Q: What is the target, and where does the binder sit on it?

A: The target is an acylphosphatase from the Terrabacteria group. The site spans a helix, a neighbouring stretch of strand and the loop between them.

Q: Here is the target sequence: MDDSQESNQQIEATVYGLVQGVGFRATTLDQARALGITGWVRNLPDSTVRVLAQGSAKDLESLIAFLHQGPVGARVDRVAVEWTSIDQKYDTFTIGYRP

And here is the starting binder, an antibody Fv: VH: QVQLQESGPGLVKPSETLSLTCTVSGGSISRGSYFWGWIRQPPGKGLEWIGSILFAGTTFYNPSLKSRVTISVDTSKNQFSLKMNSMTAADTAVYYCARLPGWIIVRPNKRDSDDFGYWGQGTLVTVSS VL: QSALTQPPSVSGAPGQRVAISCTGSSANNLAGRLVHWYQQLPRTAPKLLIYGNDIRPSGVPDRFSGSQSGTSASLVITGLQPEDEADYFCQSLEGSTLAFVFGTGTKVTVL

How should I read the comparisons?

A: All structures and binding outcomes here are computed, and none is measured. Each mutant is compared with the reference, meaning the best design so far. Numbering runs sequentially along each chain, without an antibody scheme. Binder residues are marked heavy or light, and unmarked residues are the target's.

Q: Heavy A56 lies against A57, K58 and E61, and its backbone hydrogen-bonds to Q5 and E61. How would heavy A56->K change the interaction with the target?

A: It would be expected to weaken it. The mutant has no reliable bound arrangement, so its contacts are unknown. A long, positive side chain may fit poorly in a snug spot beside the target's own K58.

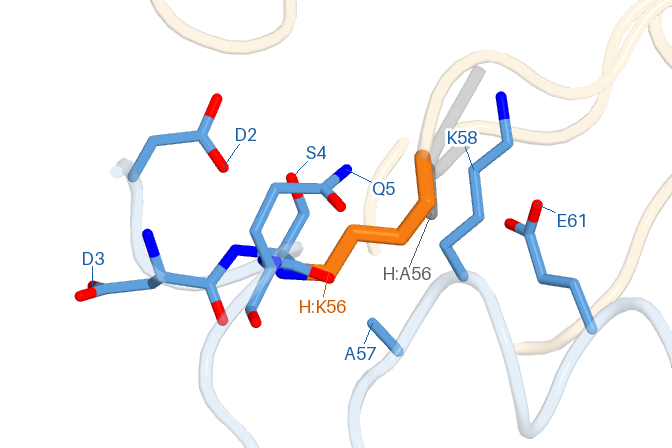
Heavy A56->K is overlaid on the earlier pose near Q5, A57, K58 and E61, with the old side chain gray, the new one orange and target residues blue. These views use one predicted model apiece and draw its polar contacts as dashes; the description keeps to bonds found in a majority of the models.

Q: Light L34 has no consistent contact with the target. Is the light L34->F mutant a stronger binder than the reference?

A: No, it is predicted to be weaker, and its placement on the target is uncertain. The ring may be too bulky here, but there are no contacts to confirm that.

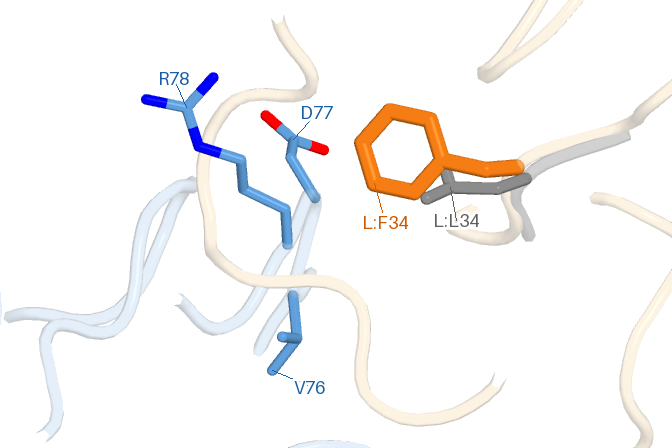
Light L34->F is overlaid on the earlier pose beside V76, D77 and R78.

Q: Light G95 makes no lasting contact, while light L98 rests on H68. Is light G95->A + light L98->I likely to strengthen binding?

A: Yes, the predicted gain is large, and this mutant becomes the reference. Light A95 sits against V76 and D77, light I98 reaches both A65 and H68, and light L34 now meets R78. Alanine plausibly fills a small gap and steadies CDR-L3, while isoleucine's branching may suit the helix surface. This comparison cannot divide the credit between them.

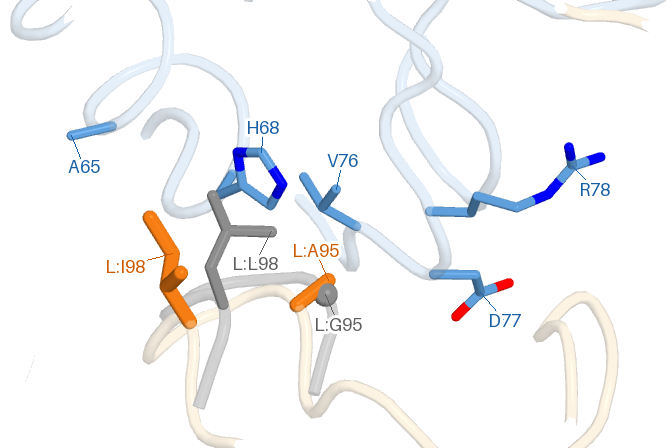
Light G95->A + light L98->I is shown with A65, H68, V76, D77 and R78, the old binder overlaid on the new pose.

Q: Light P57, in CDR-L2, has no regular partner on the target. In which direction does binding move with light P57->Q, if at all?

A: Upward: modelled binding improves greatly, and the swap joins the reference. Light Q57 has no regular partner either, so the contacts do not explain the gain.

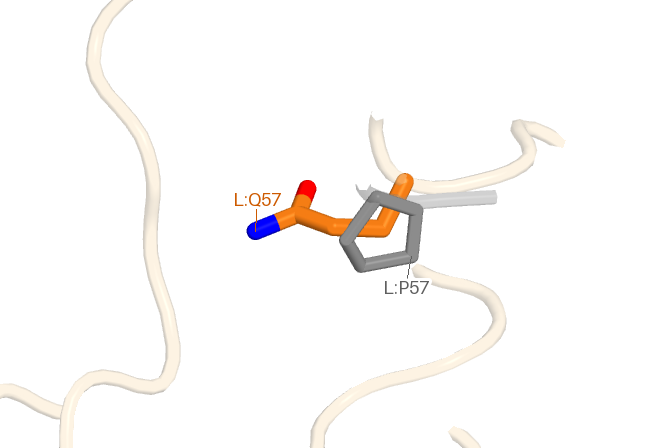
Light P57->Q is shown with no target residue near enough to draw.

Q: Heavy S33 now only grazes W83, and light S96 grazes H68 and Q69. Is complex formation favoured or disfavoured by heavy S33->G + light S96->Q?

A: Favoured, in the prediction, and both swaps are carried forward. Heavy G33 still just brushes W83. Light Q96 hydrogen-bonds to the backbone of Q69 and lies along R75 and V76. The backbone of light A95 gains a hydrogen bond to H68, while heavy W103 loses its packing there. Glutamine's longer polar reach is a plausible cause, though neither swap is tested alone.

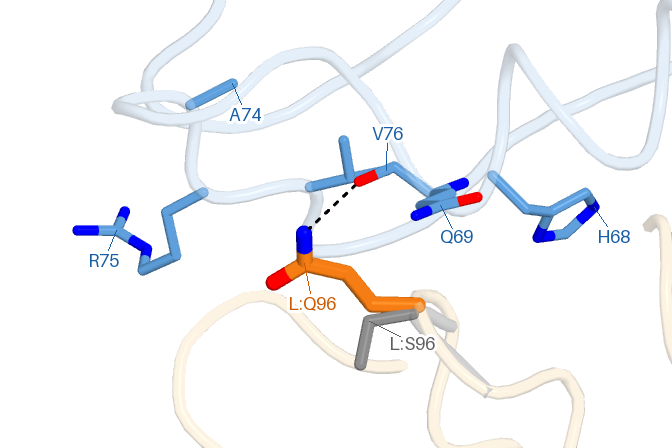
Light S96->Q is shown with H68, Q69, A74, R75 and V76.

Q: Heavy F55 rests on A57 and W83, with a backbone hydrogen bond to E61. Light A95 touches V76 and D77 and bonds to H68. How would heavy F55->T + light A95->Y change the interaction?

A: It would weaken it greatly, by the prediction, and no dependable pose emerges. Threonine probably gives up the aromatic packing, while tyrosine may overfill alanine's space. Either or both could be responsible.

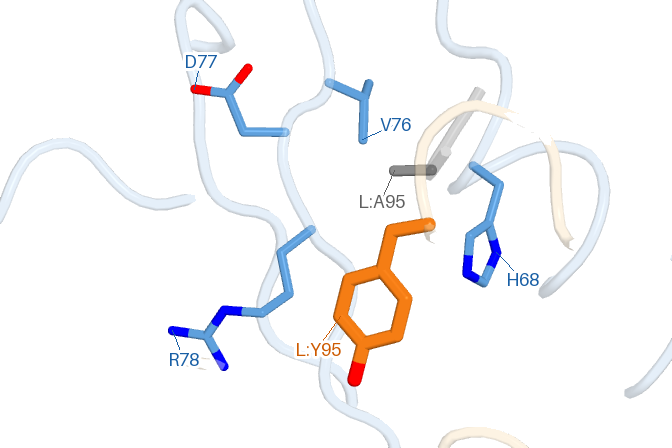
Light A95->Y is shown with H68, V76, D77 and R78.

Q: Light G32 only skims D77 and R78, and heavy F55 has its contacts with A57, E61 and W83. Is the heavy F55->R + light G32->E mutant a stronger binder than the reference?

A: No, it is computed to be far weaker, and it cannot be placed with confidence. Arginine brings charge to a largely nonpolar contact, and glutamate could be crowded or repelled by D77, but their effects cannot be separated.

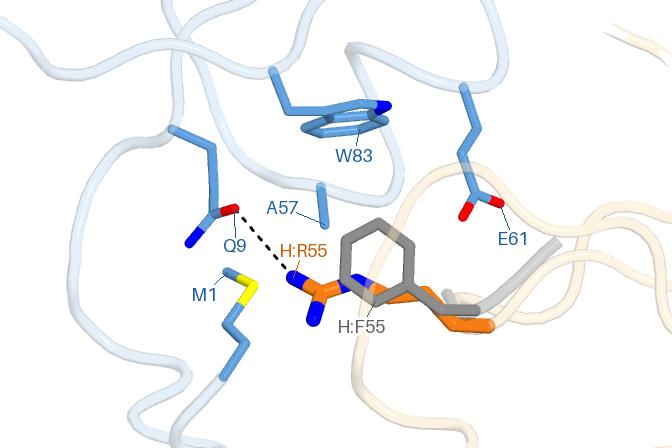
Heavy F55->R is shown with M1, Q9, A57, E61 and W83.

Q: Heavy G32 brushes W83, and light A95 engages H68, V76 and D77. Is heavy G32->Y + light A95->M likely to strengthen binding?

A: No, it is expected to weaken it sharply. The binder shifts on the target. Heavy Y32 lies against I64, V81 and W83, but light M95 touches only H68. Heavy F55 leaves A57, and heavy W103 trades its H68 hydrogen bond and V81 contact for packing against A65 and H68. The added bulk seems to make new contacts at the expense of a better overall fit.

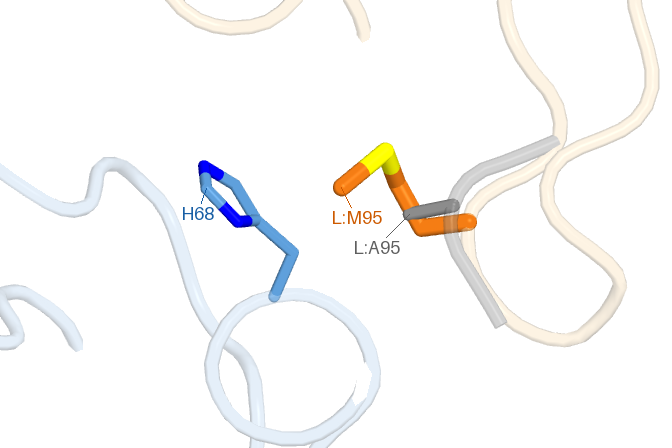
Light A95->M is shown beside H68, the old binder overlaid on the new pose.

Q: Take light A95 alone, with its backbone bond to H68 and its packing against V76 and D77. Which way does binding go with light A95->H?

A: Downward: predicted binding deteriorates greatly. Light H95 touches H68 and V76 and hydrogen-bonds to the V76 backbone, but the D77 contact and the bond to H68 are gone. Light Q96 loses its Q69 bond and R75 contact, and heavy G57 loses a backbone bond to E61. The ring probably props the loop out of position, costing more than its new hydrogen bond returns.

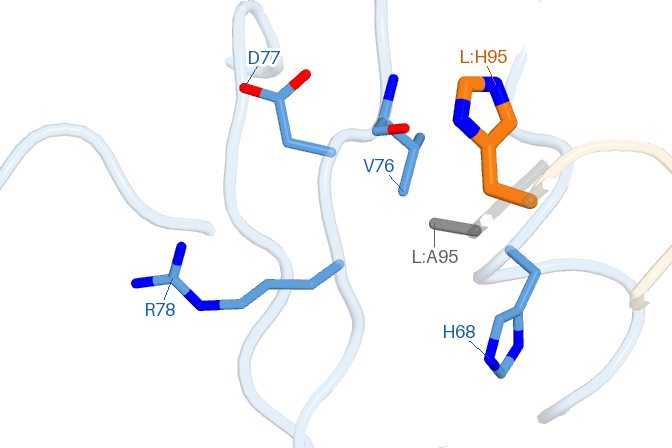
Light A95->H is shown with H68, V76, D77 and R78.

Q: Heavy W103 covers I64, A80 and V81 and hydrogen-bonds to H68, while light L34 leans on R78. Is complex formation favoured or disfavoured by heavy W103->Y + light L34->D?

A: Disfavoured, as modelled. Heavy Y103 keeps only V81, light D34 hardly reaches R78, and light A95 loses its bond to H68, although light I98 picks up A65. Tyrosine seems too small to span helix and strand as tryptophan does, and aspartate forms no salt bridge to repay the lost packing. Both may contribute.

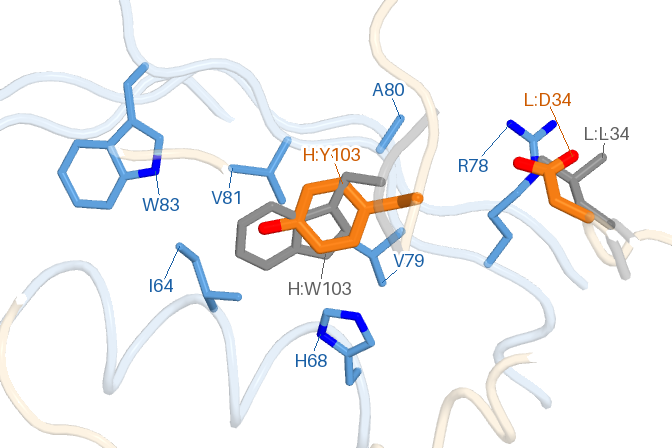
Heavy W103->Y + light L34->D is shown with I64, H68, R78, A80 and V81.

Q: Back at light A95, which contacts H68, V76 and D77, how would light A95->L change the interaction?

A: It would weaken it severely, according to the prediction, leaving no trustworthy pose. Leucine is nonpolar like alanine, so size is the likely problem. That also fits the mutants carrying histidine, methionine or tyrosine here.

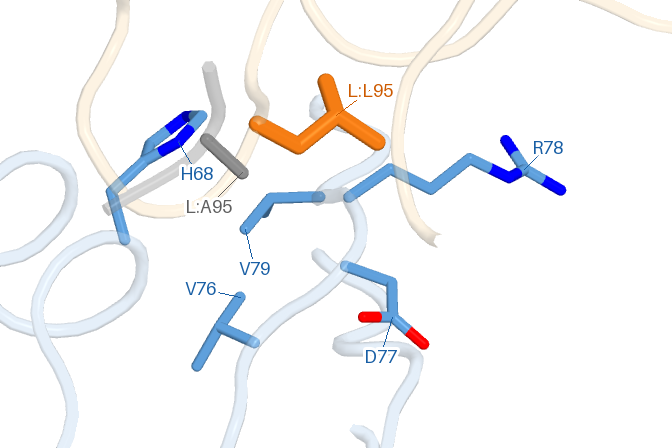
Light A95->L is overlaid on the earlier pose near H68, V76, D77 and R78.

Q: Light I98 rests on H68. Is the light I98->L mutant, which restores the starting residue, a stronger binder than the reference?

A: No, its computed binding is weaker. Light L98 still meets H68, but light Q96 loses its Q69 bond and R75 contact, and heavy G57 loses its bond to E61. This isolates a benefit of isoleucine, whose branching near the backbone may help seat the surrounding loop.

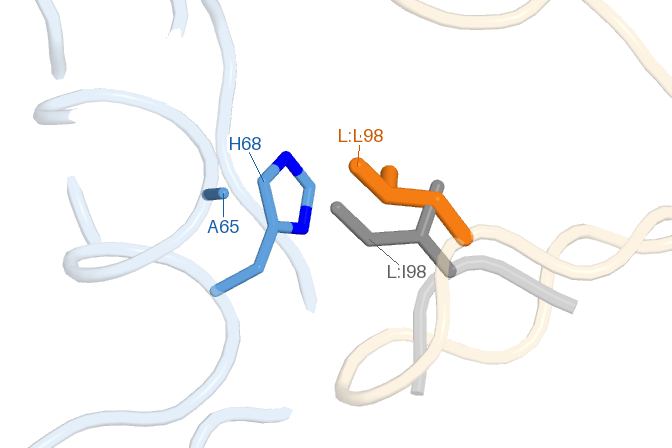
Light I98->L is shown with A65 and H68.

Q: Heavy F55 contacts A57, E61 and W83, and heavy W103 contacts I64, H68, A80 and V81. Is heavy F55->Y + heavy W103->F likely to strengthen binding?

A: No, a large loss is predicted, with no clear binding position. Both residues stay aromatic, but phenylalanine lacks tryptophan's breadth and hydrogen-bond donor, and tyrosine's hydroxyl may be hard to accommodate. Which matters more is unresolved.

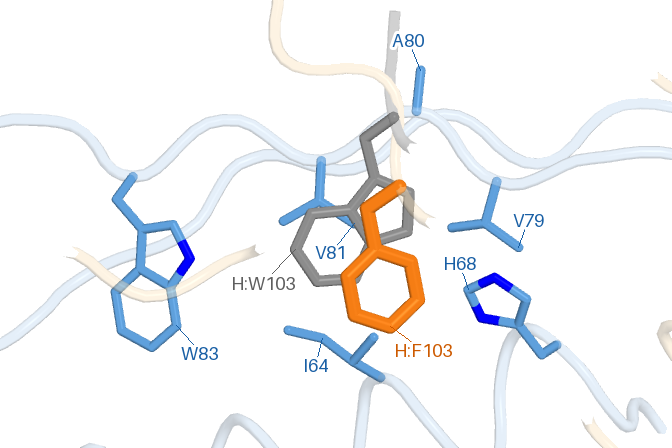
Heavy W103->F is shown with I64, H68, A80, V81 and W83.

Q: Heavy G57 hydrogen-bonds to E61 through its backbone, and light L34 lies against R78. In which direction does binding move with heavy G57->N + light L34->H?

A: Downward, and steeply, in the prediction. The complex is too uncertain to read contacts from. Glycine may allow a CDR-H2 turn that suits E61, and histidine may be a poorer neighbour for R78, but both are inferences.

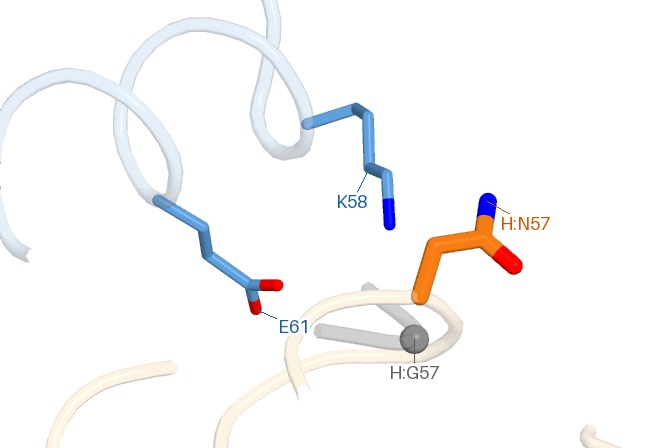
Heavy G57->N is overlaid on the earlier pose beside K58 and E61.

Q: Heavy G32 makes glancing contact with W83, and light L34 rests on R78. Is complex formation favoured or disfavoured by heavy G32->R + light L34->K?

A: It is predicted to be disfavoured. Heavy R32 lies against D3 and W83, forms a salt bridge with D3 and hydrogen-bonds to Q9. Light K34 still touches R78 but sets one positive charge beside another. The backbone bonds from heavy G57 to E61 and from light A95 to H68 disappear. Repulsion and those lost bonds may outweigh arginine's new contacts.

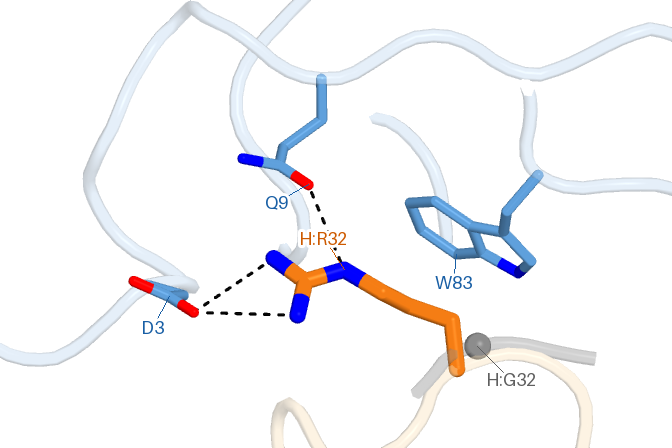
Heavy G32->R is shown with D3, Q9 and W83.

Q: Which design comes out best overall?

A: The one carrying heavy S33->G + light P57->Q + light G95->A + light S96->Q + light L98->I. It is predicted to bind far better than the start, with a confidently modelled interface.

Its sequence is: VH: QVQLQESGPGLVKPSETLSLTCTVSGGSISRGGYFWGWIRQPPGKGLEWIGSILFAGTTFYNPSLKSRVTISVDTSKNQFSLKMNSMTAADTAVYYCARLPGWIIVRPNKRDSDDFGYWGQGTLVTVSS VL: QSALTQPPSVSGAPGQRVAISCTGSSANNLAGRLVHWYQQLPRTAPKLLIYGNDIRQSGVPDRFSGSQSGTSASLVITGLQPEDEADYFCQSLEAQTIAFVFGTGTKVTVL

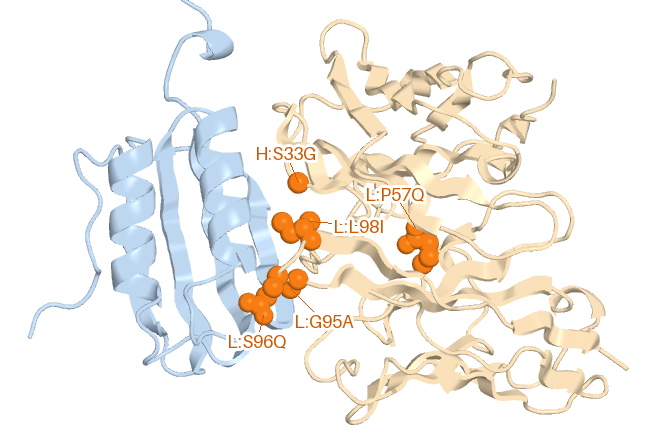
The whole final complex is shown with the target pale blue, the binder pale orange and the side chains that differ from the start as orange spheres.

Q: So what does this target want from a binder?

A: On the heavy chain, the predictions favour a compact CDR-H2, where heavy F55, heavy A56, heavy G57 and heavy T58 all offer backbone hydrogen bonds to E61. They favour keeping two aromatics: heavy F55 against A57 and W83, and heavy W103 bridging helix and strand. Heavy I105 packs against E82, and heavy R107 forms a salt bridge with it.

On the light chain, they favour alanine at 95 against V76 and D77, glutamine at 96 reaching the Q69 backbone, isoleucine at 98 on H68, and leucine at 34 against R78. Glutamine at light 57 also helps, for no reason visible in the contacts.

They argue against bulk at light 95, lysine at heavy 56 and phenylalanine at light 34. Less directly, since the evidence comes from paired swaps, they discourage replacing either heavy aromatic, enlarging heavy G32 or heavy G57, or putting positive charge beside R78. Added contacts tend not to pay when they displace the ones already holding the interface.